The starting design is a 120-residue nanobody (VHH) with no settled position on its target, an HPr domain-containing protein from Lachnospiraceae. The target sequence used here may be a single domain of that protein.

Target: MIVRTVEIRNHIGLHAHPSYLLSMEAGKFKSDISIRYQEKTADAKKSISILALGVNAGEQIELCVSGEDEEEAAEGVLDVLKHMGNA

Starting nanobody: QVQLVETGGGLVQAGGSLRLSCAASGNISNAIFNGWFRQAPGKQRELVAAIDDEGDTEYADSVKGRFTISRDNTKGSVYLQMNSLKPEDTAVYYCAALLGFRGGNFKEYWGRGTQVTVSS

The two are predicted to dock like this:
């Protein structure tokens, strides 16, 4: 199980487009991938679940990845999170 | 080009109900998802409810059990049924849609918003 704290650095937070991009990447992997924010947990493979978290710009989330391909999954999802800004 | 228009807002007493409608100027029946967002004065815009192209729904915890999102695929209309309204639900409500295009291009569309005011 891989756990990472990530700051959402894009200026608009995890709105519709970033949430969809994140879910597409998460869907490539067999691992269970979840995002924790405050008291909420979202399945990262479902864009509407990520959107429902309501994460704003500058806030932190916790990424949780567990499975056979967890290292590849975490690397892929973290890469998407790093490149969301200004796009 | 798509324009979204919200209707159904207004003033209602606590405990009452409203039904919001979102109409589109173009075909959005193939939207990846549709959502309702709200913004109260001095607060950030927050998600209220979303529905995807498979019919799966998600709701903000503050509205679960009281609000229902639905989509009429034949008309491309999206609705928000709001029951057991509370003063805390007072906000401008916006509908939104995310459309995907070939080649990995996406567009977000937003309505102008409709005011919902819940009096105590």
């Amino acid at each position: 199980m891989i756990v990472r704290t990530v700051e959402i650095r894009n200026h608009i937070g995890l709105h519709a487009h970033p949430s969809y991009l994140l879910s597409m990447e998460a869907g490539k992997f067999k691992s269970d991938i979840s995002i924790r924010y405050q008291e909420k947990t979202a399945d990262a493979k479902k864009s509407i679940s990520i959107l429902a978290l309501g994460v704003n710009a500058g806030e932190q989330i916790e990424l949780c990845v567990s499975g056979e391909d967890e290292e590849e999954a975490a690397e892929g999802v973290l890469d998407v999170l790093k490149h969301m800004g200004n796009a | 080009q798509v324009q979204l228009v919200e209707t159904g807002g207004g003033l209602v007493q606590a405990g009452g109900s409203l039904r919001l409608s979102c109409a589109a100027s173009g075909n959005i029946s193939n939207a990846i998802f549709n959502g309702w967002f709200r913004q109260a004065p001095g607060k950030q815009r927050e998600l209220v409810a979303a529905i995807d192209d498979e019919g799966d729904t998600e709701y903000a915890d503050s509205v679960k059990g009281r609000f229902t999102i639905s989509r009429d695929n034949t008309k491309g209309s999206v609705y928000l049924q709001m029951n057991s309204l509370k003063p805390e639900d007072t906000a401008v409500y916006y509908c939104a849609a995310l459309l995907g295009f070939r080649g990995g291009n996406f567009k977000e569309y937003w309505g102008r918003g409709t005011q919902v005011t819940v009096s105590s």

Every structure and binding outcome described here comes from computation, and none has been measured. Residues are numbered sequentially along each chain, not by an antibody scheme. All edits are in the nanobody, and each step is compared with the reference, the best design up to that point.

Step 1 applies I32L+E58L, in CDR1 and CDR2. Because the starting design has no reliable placement, neither Ile32 nor Glu58 has a known partner. The variant is predicted to bind worse and is set aside. It also fails to settle on the target, so no contacts are available to explain the difference.

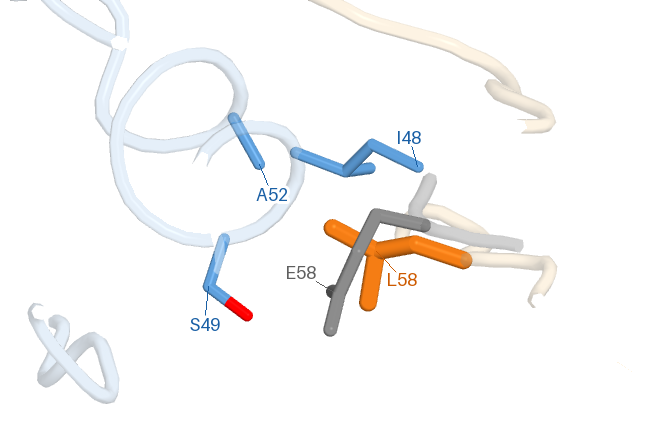
E58L near target Ile48, Ser49 and Ala52, with the old side chain gray, the new one orange and target residues blue, as in all close-ups. Only one of the repeated predictions is pictured each time, with dashes for its possible hydrogen bonds; the text counts only contacts that most of the models share.

Step 2 applies E58A+L98F, in CDR2 and CDR3, again at residues with no assignable contacts. The result is a large predicted gain, and this design becomes the reference. The nanobody now takes a defined position, with Ala58 against target Ile48 and Phe98 against target Ala16, both in helices. A broad aromatic ring may cover the small alanine better than leucine can, although this step does not separate the two edits.

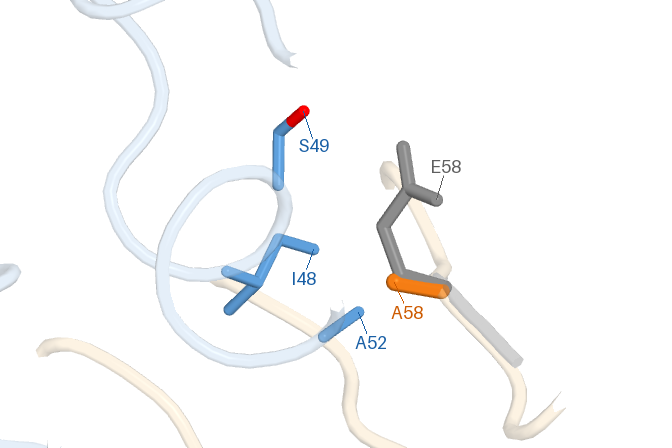
E58A with target Ile48, Ser49 and Ala52.

Step 3 tests F33M+A50I+D52S. In the reference, Phe33 of CDR1 lies against target Ala16, Ser47, Ile48 and Leu51. In CDR2, Ala50 and Asp52 both touch target Ile48, and Asp52 forms a salt bridge with target Lys46. The calculation strongly disfavors the combination. Met33 gives up target Leu51, which Ile50 now reaches, and Ser52 has no charge to pair with the lysine. Nanobody Glu54 also loses its bridge to target Lys46, Asp56 its packing on that residue, and Ala58 its contact with target Ile48. Losses this widespread suggest that CDR2 sits less well as a whole.

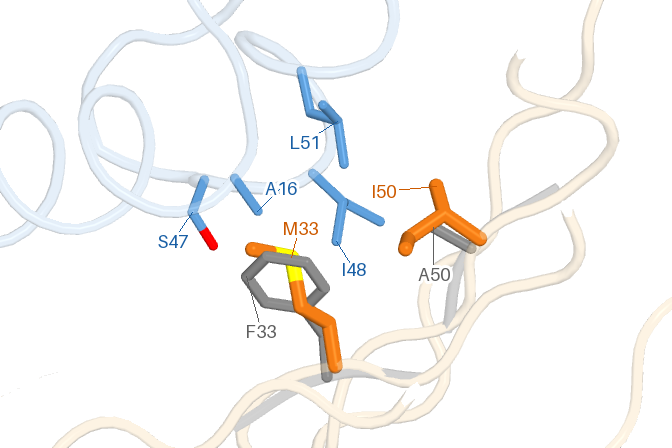
F33M and A50I with target Ala16, Ser47, Ile48 and Leu51.

Step 4 introduces T57W+F98W. Thr57 of CDR2 only grazes target Ile48, while Phe98 rests on target Ala16. This variant is predicted to bind much worse. Each tryptophan merely repeats the contact of the residue it replaces, while the Asp52 bridge to target Lys46 and the Ala58 contact with target Ile48 disappear. The added bulk at one or both positions may push CDR2 out of place.

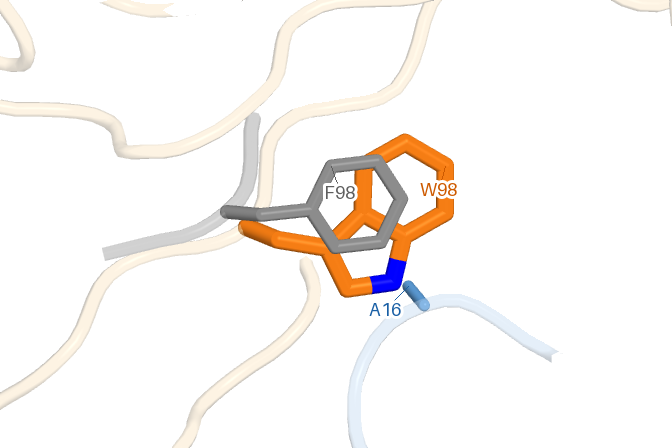
F98W with target Ala16.

Step 5 makes three CDR2 edits, A50L+I51M+T57W. Ala50 sits against target Ile48, which Ile51 and Thr57 only brush. A large predicted loss follows. Leu50 extends to target Leu51, but nanobody Leu47, in the framework, loses its own contact with that residue. Met51 and Trp57 remain peripheral, the Asp52 salt bridge breaks, and Asp56 no longer packs on target Lys46. The larger residue at 50 may displace a neighbor instead of filling empty space.

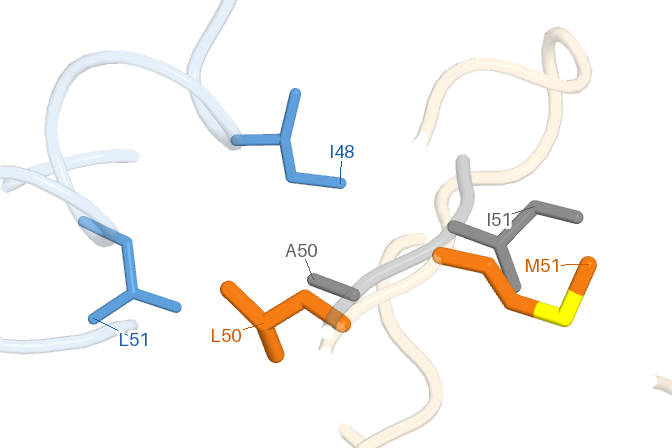
A50L and I51M with target Ile48 and Leu51.

Step 6 combines D56S+T57G+F106H. Asp56 both packs and pairs with target Lys46, Thr57 is at the edge of target Ile48, and Phe106 of CDR3 covers target Ala16, His17 and Tyr20. The set is predicted to be very harmful. His106 packs on and hydrogen-bonds to target His17 but leaves Ala16 and Tyr20, while Ser56 loses the salt bridge and Gly57 stays marginal. A single hydrogen bond probably cannot replace broad nonpolar coverage, and the glycine may also loosen CDR2.

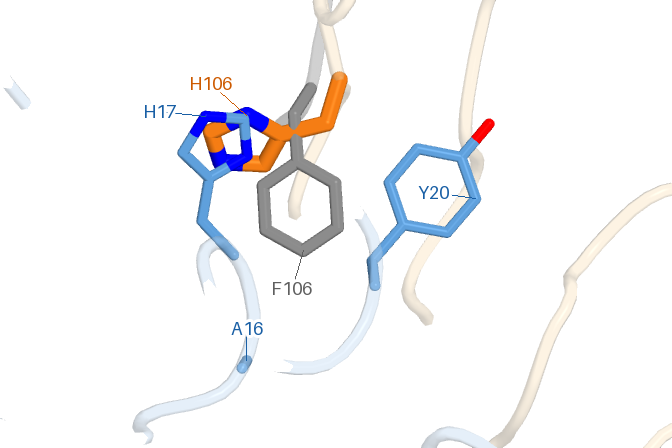
F106H with target Ala16, His17 and Tyr20.

Step 7 applies F98I+F106Q, replacing the CDR3 rings that meet at target Ala16, of which Phe106 also covers target His17 and Tyr20. The design is predicted to bind far worse. It no longer has a dependable position on the target. A branched aliphatic residue and a flexible polar one presumably cannot supply the flat surface that these rings offer the helix.

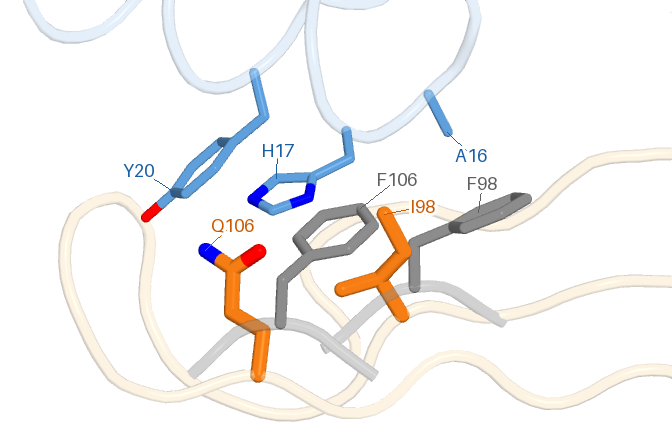
F106Q and F98I, with the variant laid onto the earlier design's pose, beside target Ala16, His17 and Tyr20.

Step 8 tries D52W+F106W. Asp52 contacts target Lys46 and Ile48, and Phe106 spans target Ala16, His17 and Tyr20. The pair is heavily disfavored by the calculation. Again no reliable placement emerges, so any explanation is tentative. Tryptophan removes a charge at 52 and adds bulk at both positions, and either site may lack room for it.

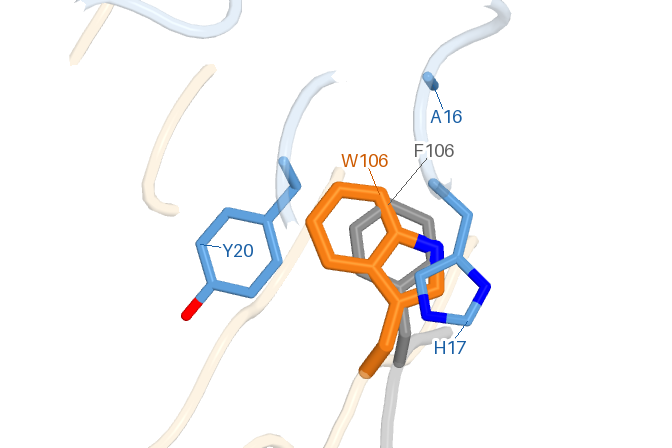
F106W with target Ala16, His17 and Tyr20.

Step 9 pairs A50L+F106Y, changing the alanine beside target Ile48 and the ring over target Ala16, His17 and Tyr20. The predicted loss is large. Tyr106 keeps all of the phenylalanine's partners and adds a hydrogen bond to the backbone of target His17. Leu50 reaches target Leu51 while nanobody Leu47 loses it, just as in step 5. The repetition points to crowding at position 50, though a cost from burying the tyrosine hydroxyl cannot be excluded.

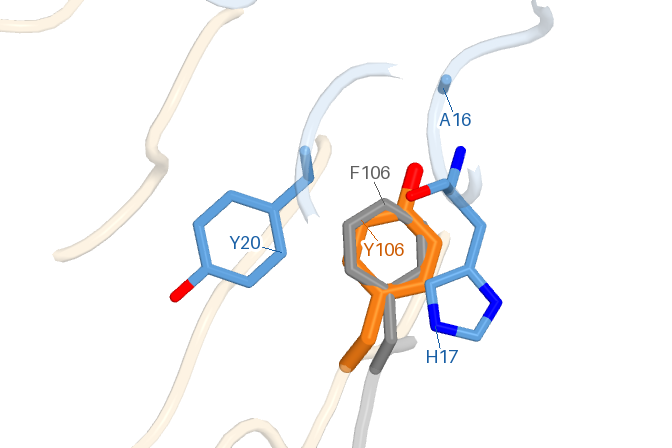
F106Y with target Ala16, His17 and Tyr20.

Step 10 applies I32V+D56N. Ile32 leans on target Tyr20, and Asp56 is salt-bridged to and packed against target Lys46. The edits are predicted to be harmless but no improvement, and the reference stands. Val32 still reaches target Tyr20. Asn56 only skims target Lys46 and Ile48, and the Asp52 salt bridge is lost too. These bridges therefore seem individually dispensable, perhaps because Glu54 can still pair with the lysine, and their loss alone is unlikely to explain the earlier setbacks.

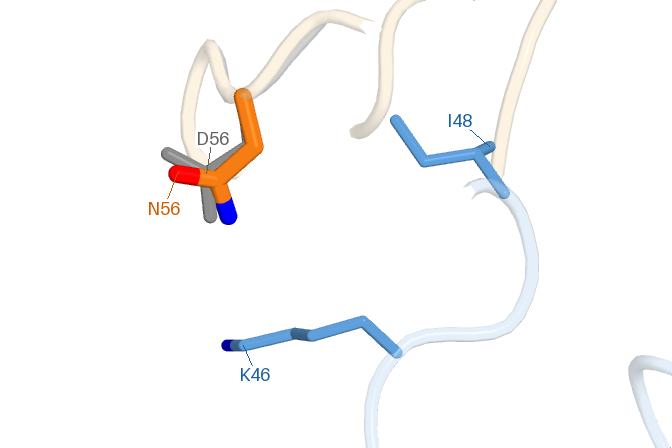
D56N with target Lys46 and Ile48.

Step 11 tests A31I+A58E. Ala31 of CDR1 has no consistent partner, and Ala58 touches target Ile48. The variant is predicted to bind better and becomes the reference. Ile31 remains out of steady contact, whereas Glu58 lies along target Ile48, Ser49 and Ala52. Its longer side chain plausibly covers more of this helix while leaving the carboxylate exposed, although an indirect effect of Ile31 is possible. Since glutamate is the original residue at 58, the gain in step 2 probably came from Phe98.

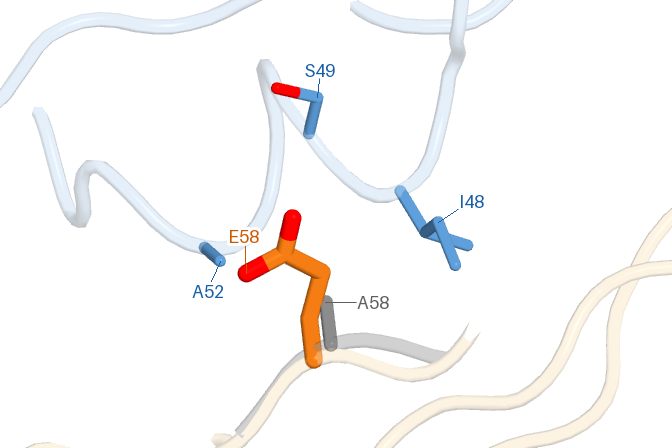
A58E with target Ile48, Ser49 and Ala52.

Step 12 introduces E54D+N105D. Glu54 of CDR2 pairs with target Lys46, and Asn105 of CDR3 has only a glancing contact with target Tyr20. Predicted binding is essentially unchanged, and the edits are not kept. Asp54 preserves the salt bridge, and Asp105 is as peripheral as the asparagine. The flexible lysine can presumably adjust to a shorter acidic partner.

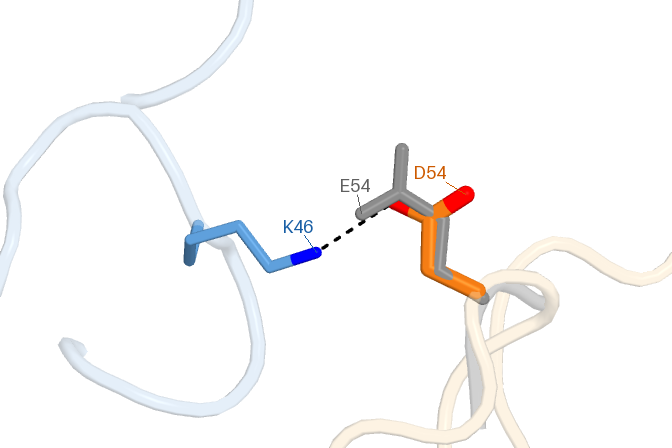
E54D with target Lys46.

Step 13 makes I32V+D53N+G104L. Ile32 rests on target Tyr20, Asp53 of CDR2 has no lasting contact, and Gly104 of CDR3 sits loosely near target His17, Tyr20, Leu21 and Met24. The calculation favors this design, which takes over as the reference. Leu104 now packs against target Leu21 and Met24, Val32 keeps target Tyr20, and Asn53 makes no steady contact. Phe33 slips off target Leu51. The likeliest source of the gain is the leucine, which covers a hydrophobic patch that glycine leaves open, but it is not tested alone.

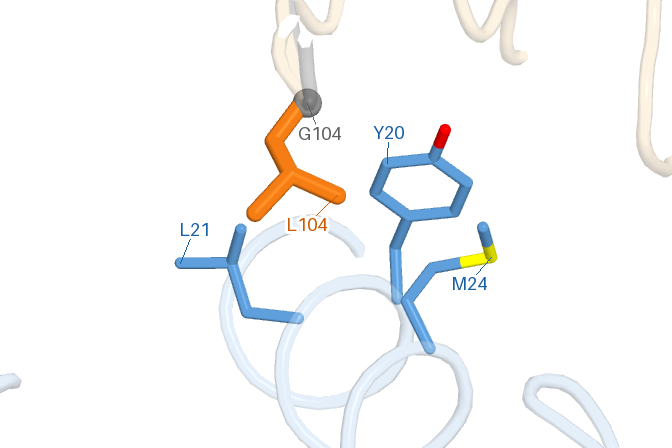
G104L with target Tyr20, Leu21 and Met24.

Step 14 changes CDR3 with F98G+F101L+N105S. Phe98 covers target Ala16, while Phe101 and Asn105 lie at the fringe of target Tyr20. These edits are predicted to be severely harmful. Gly98 has no steady contact, and Leu101 and Ser105 stay at the fringe. Nanobody Glu108 comes against target Ala16, Phe33 trades target Ser47 for Leu51, and Leu104 loses target Leu21. Removing the ring at 98 probably leaves a gap around which the interface shifts.

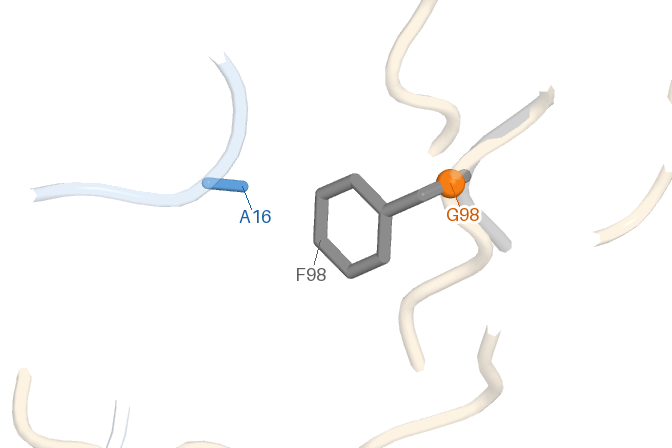
F98G with target Ala16.

Step 15 applies F33I+L104Y. Phe33 reaches target Ala16, Ser47 and Ile48, and Leu104 lies on target Leu21 and Met24. The variant is predicted to bind much worse. Tyr104 keeps the leucine's partners and adds a hydrogen bond to target Lys28, but Ile33 retains only target Ile48. The loss may therefore arise mainly at 33, where the shorter, branched side chain no longer links the two helical patches.

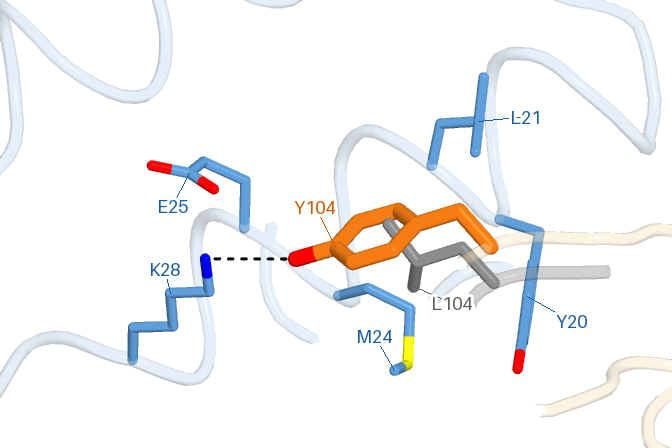
L104Y with target Tyr20, Leu21, Met24, Glu25 and Lys28.

Step 16 combines F33Y+I51L+F98L. Phe33 and Phe98 share target Ala16, Phe33 also meets target Ser47 and Ile48, and Ile51 just brushes target Ile48. The outcome is a large predicted loss. Tyr33 lies on target Ile48 and Leu51, Leu98 turns to target Tyr20, and nanobody Leu51 has no steady contact. Phe106 also leaves target Ala16. The aromatic cluster around that alanine thus comes apart, which is the probable cause.

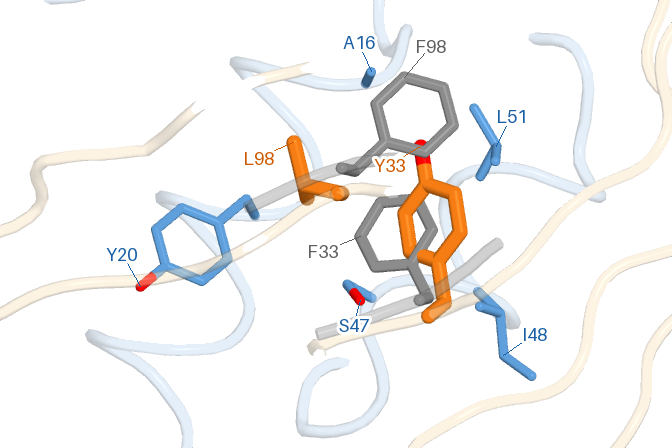
F33Y and F98L with target Ala16, Tyr20, Ser47, Ile48 and Leu51.

Step 17 tests F98G+F106W, at the ring on target Ala16 and the ring across target Ala16, His17 and Tyr20. The calculation strongly disfavors it. The nanobody cannot be placed with any certainty, as in the earlier steps with tryptophan or glutamine at 106. A bigger ring there apparently does not make up for an absent one at 98.

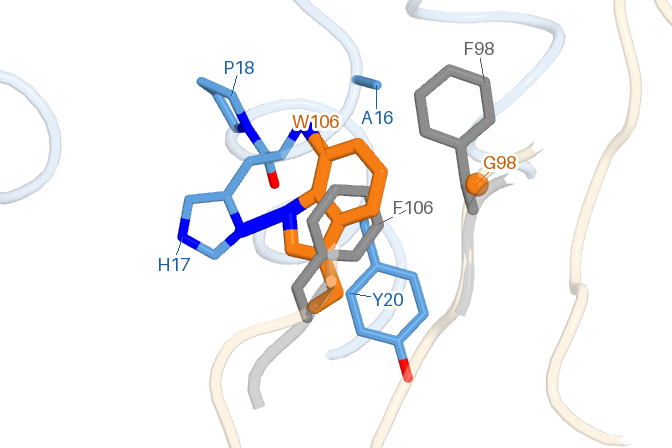
F106W and F98G with target Ala16, His17, Pro18 and Tyr20.

Step 18 tries F33Y+A50V. Both old residues touch target Ile48, and Phe33 extends to target Ala16 and Ser47. The design is predicted to bind far worse. Val50 adds no new partner, and Tyr33 repeats its move from step 16, gaining target Leu51 but leaving Ala16 and Ser47. The hydroxyl may not fit where the phenyl ring sits, and the valine may add crowding.

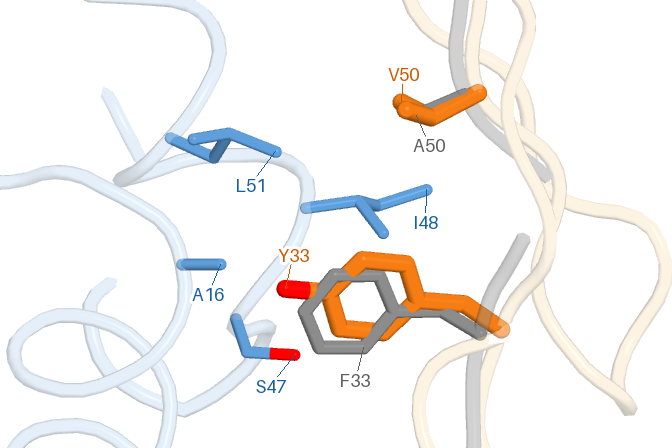
F33Y and A50V with target Ala16, Ser47, Ile48 and Leu51.

Step 19 applies I51L+D56E+G100L. Ile51 grazes target Ile48, Asp56 packs and pairs with target Lys46, and Gly100 of CDR3 is in faint contact with target Tyr20. The combination gives a large predicted loss. Leu100 now packs on target Tyr20 and Phe33 regains target Leu51, but Leu104 loses target Met24. Nanobody Leu51 stays marginal, and neither Glu56 nor Asp52 bridges to target Lys46, although Glu56 still lies against it. Because similar salt-bridge losses are tolerated in step 10, a change in CDR3 shape on replacing the glycine is a plausible cause, though the contacts do not settle it.

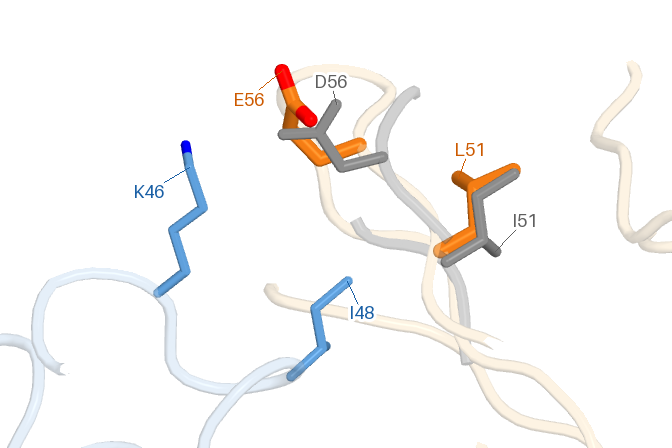
D56E and I51L with target Lys46 and Ile48.

The best design overall is the one from step 13, which differs from the start by A31I+I32V+D53N+L98F+G104L. It is predicted to bind far better than the starting nanobody, and its modelled interface is well defined.

Final nanobody: QVQLVETGGGLVQAGGSLRLSCAASGNISNIVFNGWFRQAPGKQRELVAAIDNEGDTEYADSVKGRFTISRDNTKGSVYLQMNSLKPEDTAVYYCAAFLGFRGLNFKEYWGRGTQVTVSS

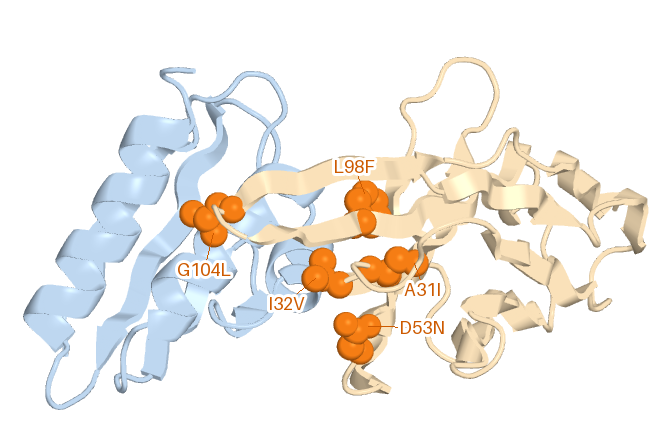
The whole final complex, with the target pale blue, the nanobody pale orange and the side chains that differ from the start shown as orange spheres.

The predictions favor a binder that covers two helical patches on this target with closely fitted, mostly nonpolar side chains. Phenylalanines at 33, 98 and 106 converge on target Ala16, with Phe33 reaching across to target Ser47 and Ile48, and Phe106 to target His17 and Tyr20. Valine or isoleucine at 32 suits target Tyr20, and leucine at 104 suits target Leu21 and Met24. Around target Ile48, the favored arrangement is a small alanine at 50 and a long glutamate at 58, with framework Leu47 on target Leu51 and Ala52. Acidic residues at 52, 54 and 56 complement target Lys46, although not every salt bridge appears necessary.

The calculations argue against replacing any of the three phenylalanines, even with another aromatic residue, against enlarging position 50, and against tryptophan in CDR2. A new hydrogen bond does not rescue any variant that gains one. Because edits are always made in groups, these preferences are inferences from recurring patterns, and they are firmest for the phenylalanines around target Ala16.